User: The target is a bacterial DUF3037 domain-containing protein: MPAPSSYDYAVIRLVPSVERGECINVGVILYCRTRRFLGVLTQLDSQRVLTLAPDIDLDAIREHLDTLMLISSGDPAVGSLSQLSQPERFHWLVSPRSTIIQISPVHSGLCTDPEAALQHLLKTMVPVTSAQAISSRSEYR

The starting nanobody, numbered sequentially along its chain, is: QLQLVESGGGLVQAGGSMRLSCAASRNLDYFVTGWHRQAPGKQRELVAKIFSSITKYADSVKGRFTISRDNTKNTVYLQMNSLKVEDTAVYYCAAKNLINGESYWGQGTQVTVSS

Structure prediction before any mutation:
């Protein structure tokens, strides 16, 4: 049996009004150093988001979230950030921000498969409406 | 496990247009997708790639080629306009999983541009 590995994770939050502090979880960042894994998964439930913030620009939010996924993978399209190591990219991803996309405090857990752990955390932390869960495809990324 | 199947290649006159399609066997959530090409005696090169609204093009095709993706059909397209003889190559569809880094390739489709 492989020994479990420690991971760090954070929740990605949409905060349409900083003053009111109301937020919706929209993704998860997970880093597992010993398995050399850094991943981001997002789920943008347009129905839940538009109920909270009817005037929000969903396309801009989706683009921001997609940029976070590219940073986690180190894709050259993110420019100089692609030159950072995995741990440096994780540190950048979880750094505090004052935008409407914010990151929770970092938490820890144990896993044997960090990709499976990331998928499980997404389901647990980022709820969707029943219709969105069935049709969660790239158009709602 | 992801399978990619290209279609739409063939013979076209210089200055003409052609559209390539790449059908994926599953949804493309969290995949960067795109097209590469390899001309005889040359190395395979990136033509275009797309993830969400983020695109990248080779300088040699910028302004002439447009990549797009229909996620309801799990299909990636390459619209090629103002074709030149230099665009003659085998075009490969590619996808990379952003979570685990795994890459997948199609078998390729021949595009031949005649003068």
């Amino acid at each position: 049996m492989p020994a479990p590995s420690s991971y760090d994770y954070a929740v990605i939050r949409l905060v349409p009004s900083v003053e009111r502090g109301e937020c919706i979880n929209v993704g998860v960042i997970l880093y597992c150093r010993t398995r050399r894994f850094l991943g981001v998964l997002t789920q943008l439930d347009s129905q839940r988001v538009l109920t909270l913030a009817p005037d929000i620009d969903l396309d801009a939010i989706r683009e921001h979230l997609d940029t976070l996924m590219l940073i986690s993978s180190g894709d050259p399209a993110v420019g100089s950030l692609s030159q950072l190591s995995q741990p440096e990219r994780f540190h950048w991803l979880v750094s505090p921000r004052s935008t409407i996309i914010q990151i929770s405090p970092v938490h820890s857990g144990l896993c044997t498969d960090p990709e499976a752990a990331l998928q499980h955390l997404l389901k647990t932390m980022v709820p969707v409406t029943s219709a969105q869960a069935i049709s969660s495809r790239s158009e709602y990324r | 496990q992801l399978q990619l199947v290209e279609s739409g290649g063939g013979l076209v006159q210089a200055g003409g247009s052609m559209r390539l399609s790449c059908a994926a066997s599953r949804n493309l959530d969290y995949f960067v997708t795109g097209w590469h090409r390899q001309a005889p005696g040359k190395q395979r090169e990136l033509v275009a790639k797309i993830f969400s609204s983020i695109t990248k093009y080779a300088d040699s095709v910028k302004g002439r080629f447009t990549i797009s993706r229909d996620n309801t059909k799990n299909t990636v397209y390459l619209q090629m306009n103002s074709l030149k003889v230099e665009d003659t190559a085998v075009y490969y569809c590619a996808a990379k999983n952003l979570i685990n880094g795994e890459s997948y390739w199609g078998q390729g489709t021949q595009v031949t541009v005649s003068s």

Where does it sit?

Advisor: Against a target helix bearing D66, M69 and L70, with F37, L41, D75 and E115 nearby. All structures and binding outcomes here are computed, not measured.

User: The first trial makes N97→H and I99→V in the binder's CDR3. N97 has no lasting contact; I99 rests against target F37, L41 and E115. What happens?

Advisor: The pair is predicted to bind better and is kept. V99 has the same partners and H97 gains none, so contacts don't explain the gain.

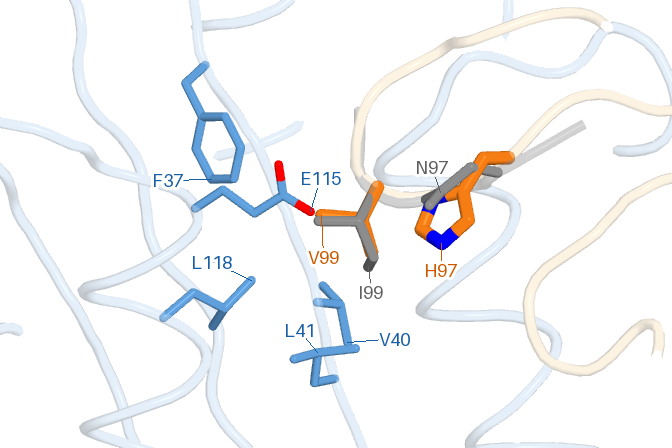
I99→V and N97→H near target F37, L41 and E115, with old side chains gray, new ones orange and target residues blue. Throughout, dashed lines are the polar contacts of just the one model drawn; some don't hold up in repeat predictions, and the text doesn't count them.

User: What about S52→Q and N100→R? S52, in CDR2, hydrogen-bonds to target D66, and N100 touches target E115.

Advisor: A large predicted loss against the best design so far, so both are dropped. No reliable pose emerges; either longer side chain might crowd the interface.

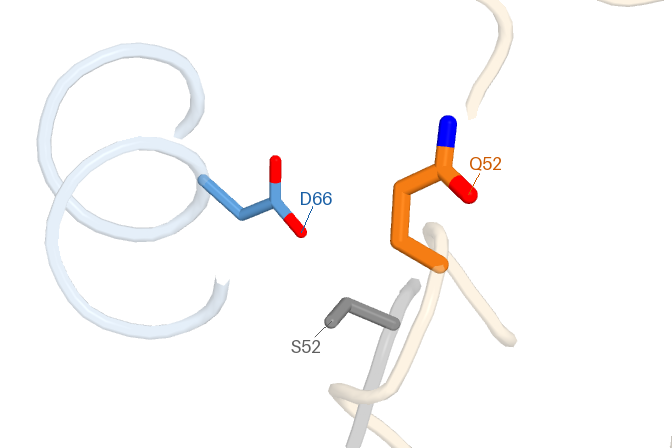
S52→Q beside target D66.

User: And F31→M with S52→G? F31, in CDR1, has no regular partner, while S52 bonds to target D66.

Advisor: This is predicted to bind far worse and is discarded. Its placement is uncertain. Glycine lacks serine's hydroxyl, which may matter, though M31 could contribute.

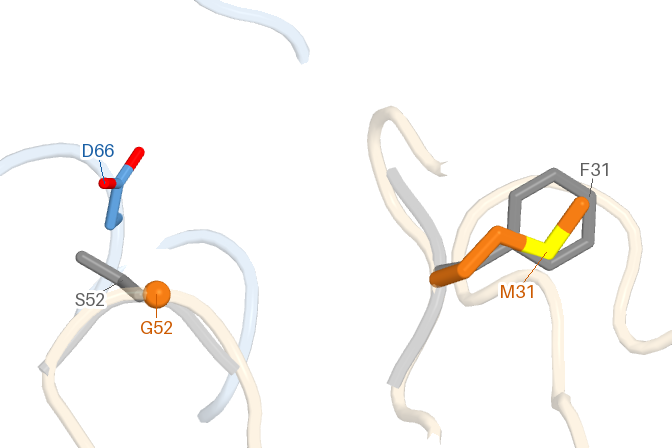
S52→G and F31→M overlaid on the earlier pose, with target D66.

User: Next come Y30→I, V32→H and I54→L. Y30 lies against target L41 and M69, V32 grazes target L70 and D75, and I54 meets target T67 and L70.

Advisor: They are expected to reduce affinity sharply and are not kept. Without a dependable pose, the cause is unclear.

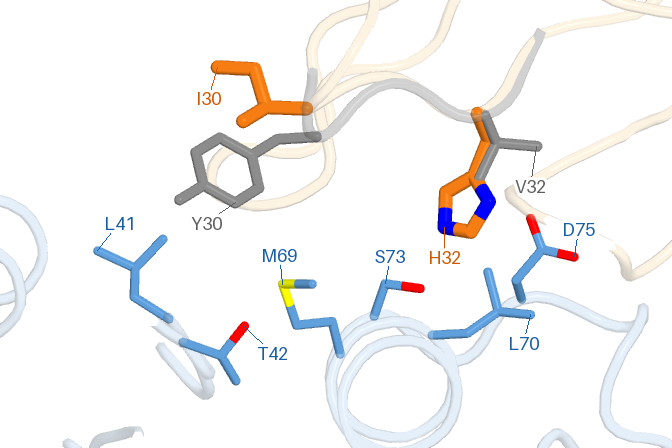
Y30→I and V32→H overlaid on the earlier pose, near target L41, M69, L70 and D75.

User: How do T33→V, N100→S and E102→Q fare? Only N100 consistently touches the target, at E115.

Advisor: They are predicted to stabilize the complex and carry forward. S100 only brushes E115, V33 and Q102 make no lasting contact, and binder V99 now reaches target L118. CDR3 may settle more snugly.

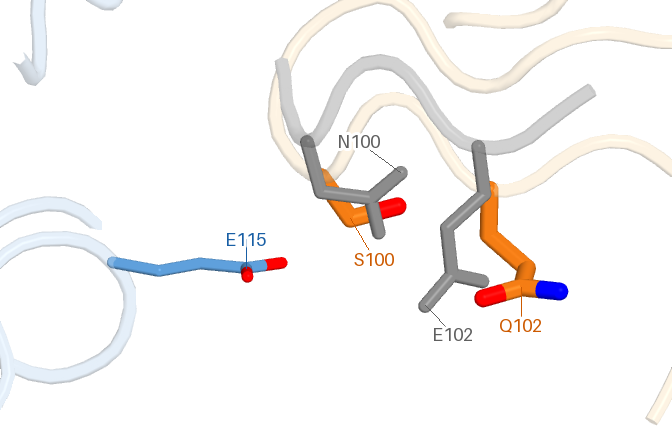
N100→S and E102→Q, with target E115.

User: What of Y30→N and V32→A? Y30 touches target L41 and M69 and hydrogen-bonds to the backbone of T42; V32 skims target L70 and D75.

Advisor: A predicted gain, making this the best design so far. N30 meets target M69 and Y140, and A32 grazes D75. Binder L98 gains target S73, while V99 loses L118. Smaller CDR1 side chains may ease the fit against the helix.

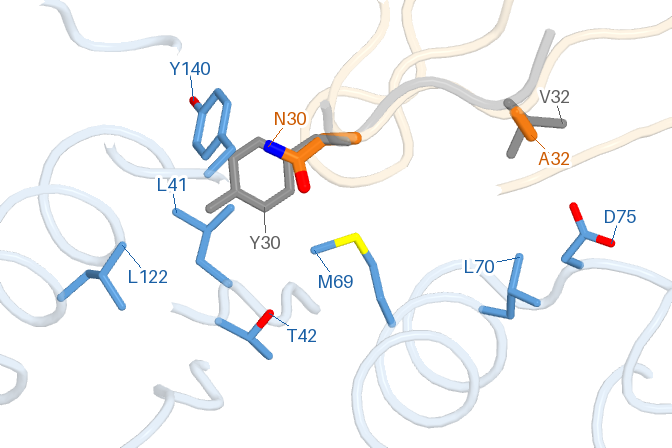
Y30→N and V32→A near target L41, M69, D75 and Y140.

User: And I54→V with V99→Y? I54 contacts target E63, D66 and L70; V99 contacts target F37, L41 and E115.

Advisor: The pair is predicted to destabilize the complex severely and is dropped. The binder cannot be placed reliably. Tyrosine may be too bulky there, or the shorter V54 may cover less of the helix.

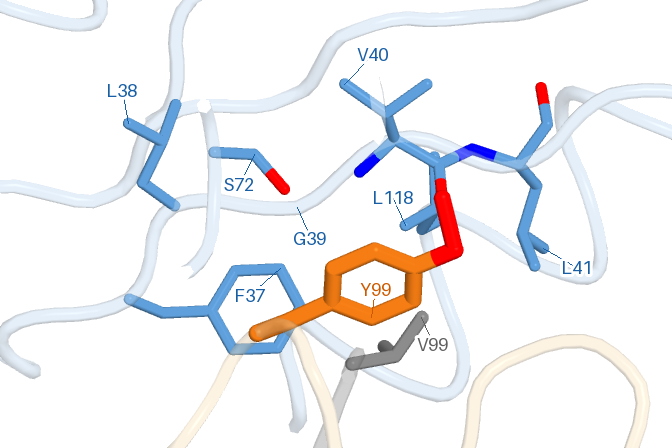
V99→Y among target F37, V40, L41 and L118.

User: Next are F31→T, S52→T and K56→L. F31 has no firm contact, S52 bonds to target D66, and K56 lies along target P76 and A77.

Advisor: This set is expected to enhance affinity and is kept. The contacts are unchanged. Threonine preserves the hydroxyl for D66, and leucine plausibly suits nonpolar P76 and A77, but no single substitution can be credited.

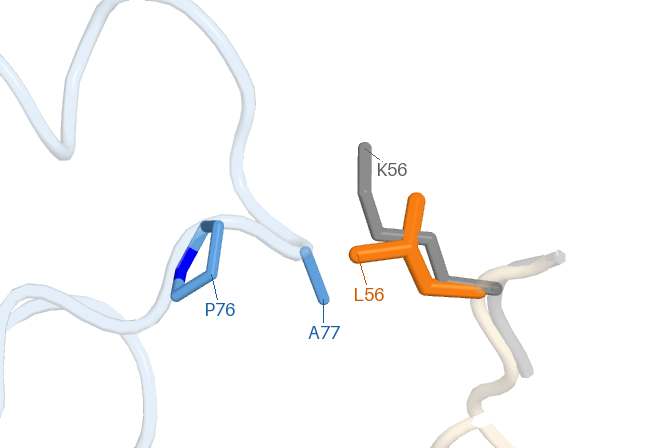
K56→L against target P76 and A77.

User: What about K49→Q, L56→N and S100→N? K49 forms a salt bridge with target D75, L56 covers target P76 and A77, and S100 brushes target E115.

Advisor: Predicted binding is about the same, so the best design so far stands. Q49 hydrogen-bonds to D75, N56 retains only A77, and N100 hydrogen-bonds to E115. The new bonds may offset the lost contacts.

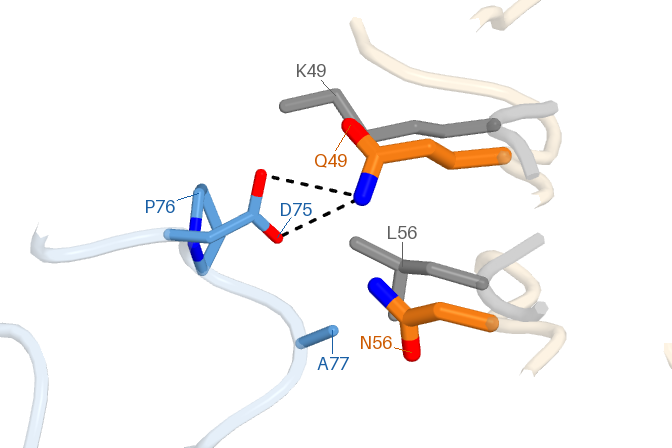
L56→N and K49→Q beside target D75, P76 and A77.

User: And F51→L, L98→M and S100→G? F51 sits on target D66, M69 and L70, and L98 on target M69, L70 and S73; S100 grazes E115.

Advisor: The variant is predicted to bind far worse and is set aside. L51 and G100 keep those partners, but M98 holds only M69 and the pose shifts. Binder N30 gains target L41 and T42, while binder K49, T52 and L56 lose packing. Leucine may be unable to replace the ring's broad surface, though that substitution is not isolated.

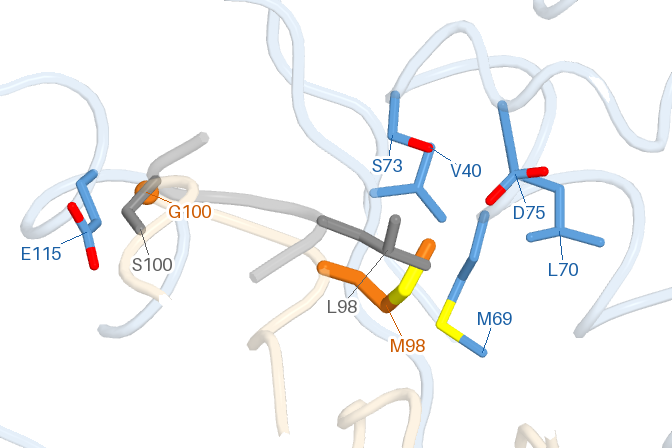
L98→M and S100→G near target M69, L70, S73 and E115.

User: How about F51→R, I54→K and V99→M? F51 and I54 share target D66 and L70; V99 touches target F37, L41 and E115.

Advisor: A large predicted loss, so none is kept. There is no trustworthy pose. Despite the acidic residues nearby, charges may be poorly tolerated over nonpolar L70.

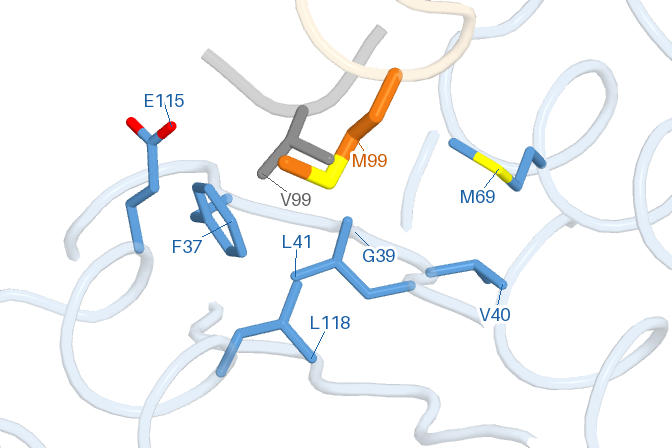
V99→M near target F37, L41 and E115.

User: Then N30→S, K49→D and L56→F? On the target, these touch M69, D75, and P76 with A77, respectively.

Advisor: They are expected to reduce affinity greatly and are dropped. The pose is unresolved. Aspartate may repel target D75, unlike lysine or glutamine, though the other substitutions could also hurt.

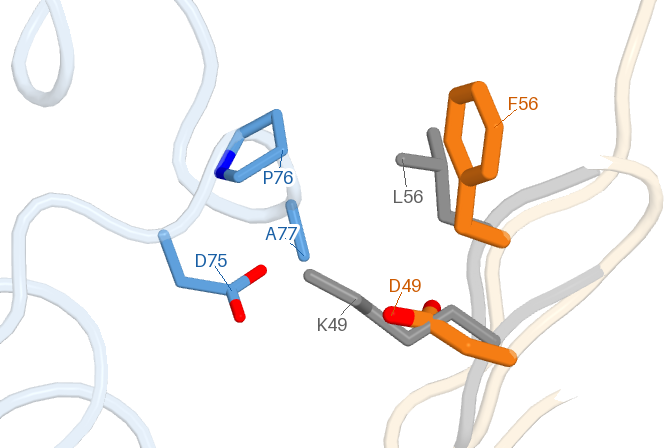
K49→D and L56→F overlaid on the earlier pose, beside target D75, P76 and A77.

User: What of F51→T, L98→H and V99→E? F51 and L98 share target M69 and L70; V99 meets target F37, L41 and E115.

Advisor: These are predicted to destabilize the complex strongly and are discarded. No convincing pose appears. Polar groups probably suit this greasy surface poorly, and E99 may repel target E115.

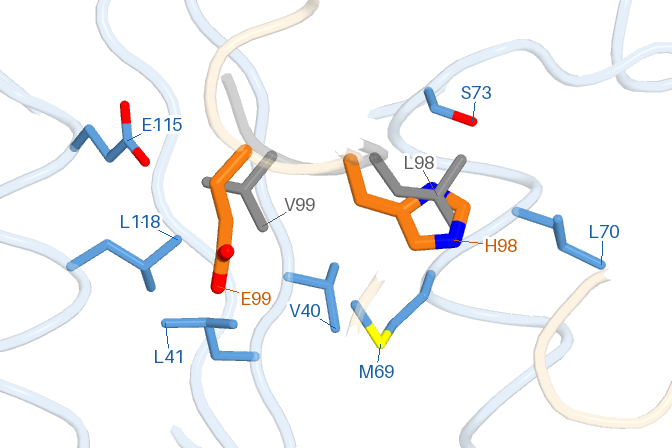
L98→H and V99→E overlaid on the earlier pose, near target L41, M69, L70 and E115.

User: And F51→K with L56→M? F51 covers target D66, M69 and L70; L56 covers target P76 and A77.

Advisor: The pair is predicted to bind much worse and is not retained. Its placement is unreliable. Every trial replacing F51 fares badly, suggesting the ring matters, although it never changes alone.

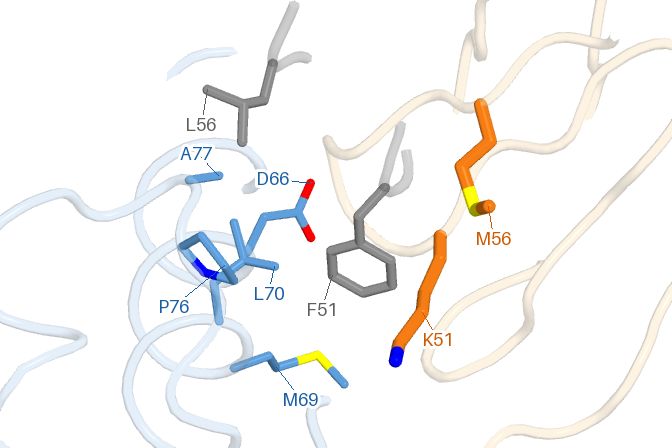
F51→K and L56→M near target D66, M69, L70, P76 and A77.

User: What about K49→N and L98→T? K49 pairs with target D75, and L98 touches target M69, L70 and S73.

Advisor: Expected affinity is essentially unchanged, and the best design so far stays. N49 hydrogen-bonds to D75, and T98 keeps only S73. Apparently neither the salt bridge nor leucine's wider reach is essential.

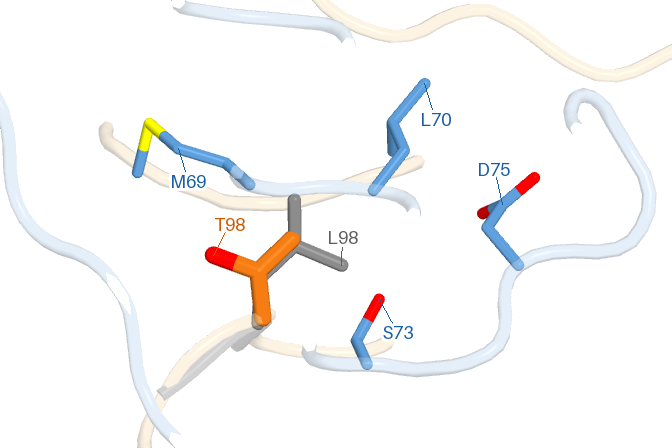
L98→T near target M69, L70 and S73.

User: Which design is best overall?

Advisor: The one from the eighth trial, predicted to bind far better than the start. It carries Y30→N, F31→T, V32→A, T33→V, S52→T, K56→L, N97→H, I99→V, N100→S and E102→Q.

Its sequence is: QLQLVESGGGLVQAGGSMRLSCAASRNLDNTAVGWHRQAPGKQRELVAKIFTSITLYADSVKGRFTISRDNTKNTVYLQMNSLKVEDTAVYYCAAKHLVSGQSYWGQGTQVTVSS

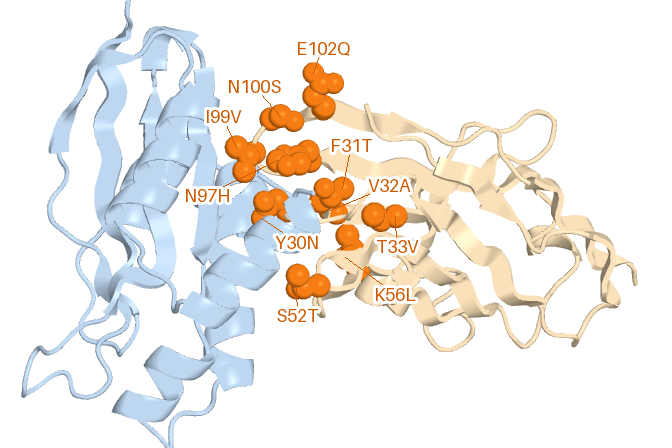
The final complex, with the target pale blue, the binder pale orange and side chains that differ from the start as orange spheres.

User: What does this target want from a binder?

Advisor: Substitutions come in groups, so each preference is an inference. The predictions favor nonpolar cover for the target helix around M69 and L70, from aromatic F51 alongside I54 and L98, with position 98 also tolerating threonine. They favor compact V99 against target F37 and L41, L56 on target P76 and A77, and modest side chains at binder positions 30 and 32.

For polar contacts, they favor a small hydroxyl-bearing residue at binder position 52 for target D66, and lysine or a neutral amide at 49 for target D75. They disfavor replacing F51, losing the hydroxyl at 52, an acid at 49, and bulk or charge at 99.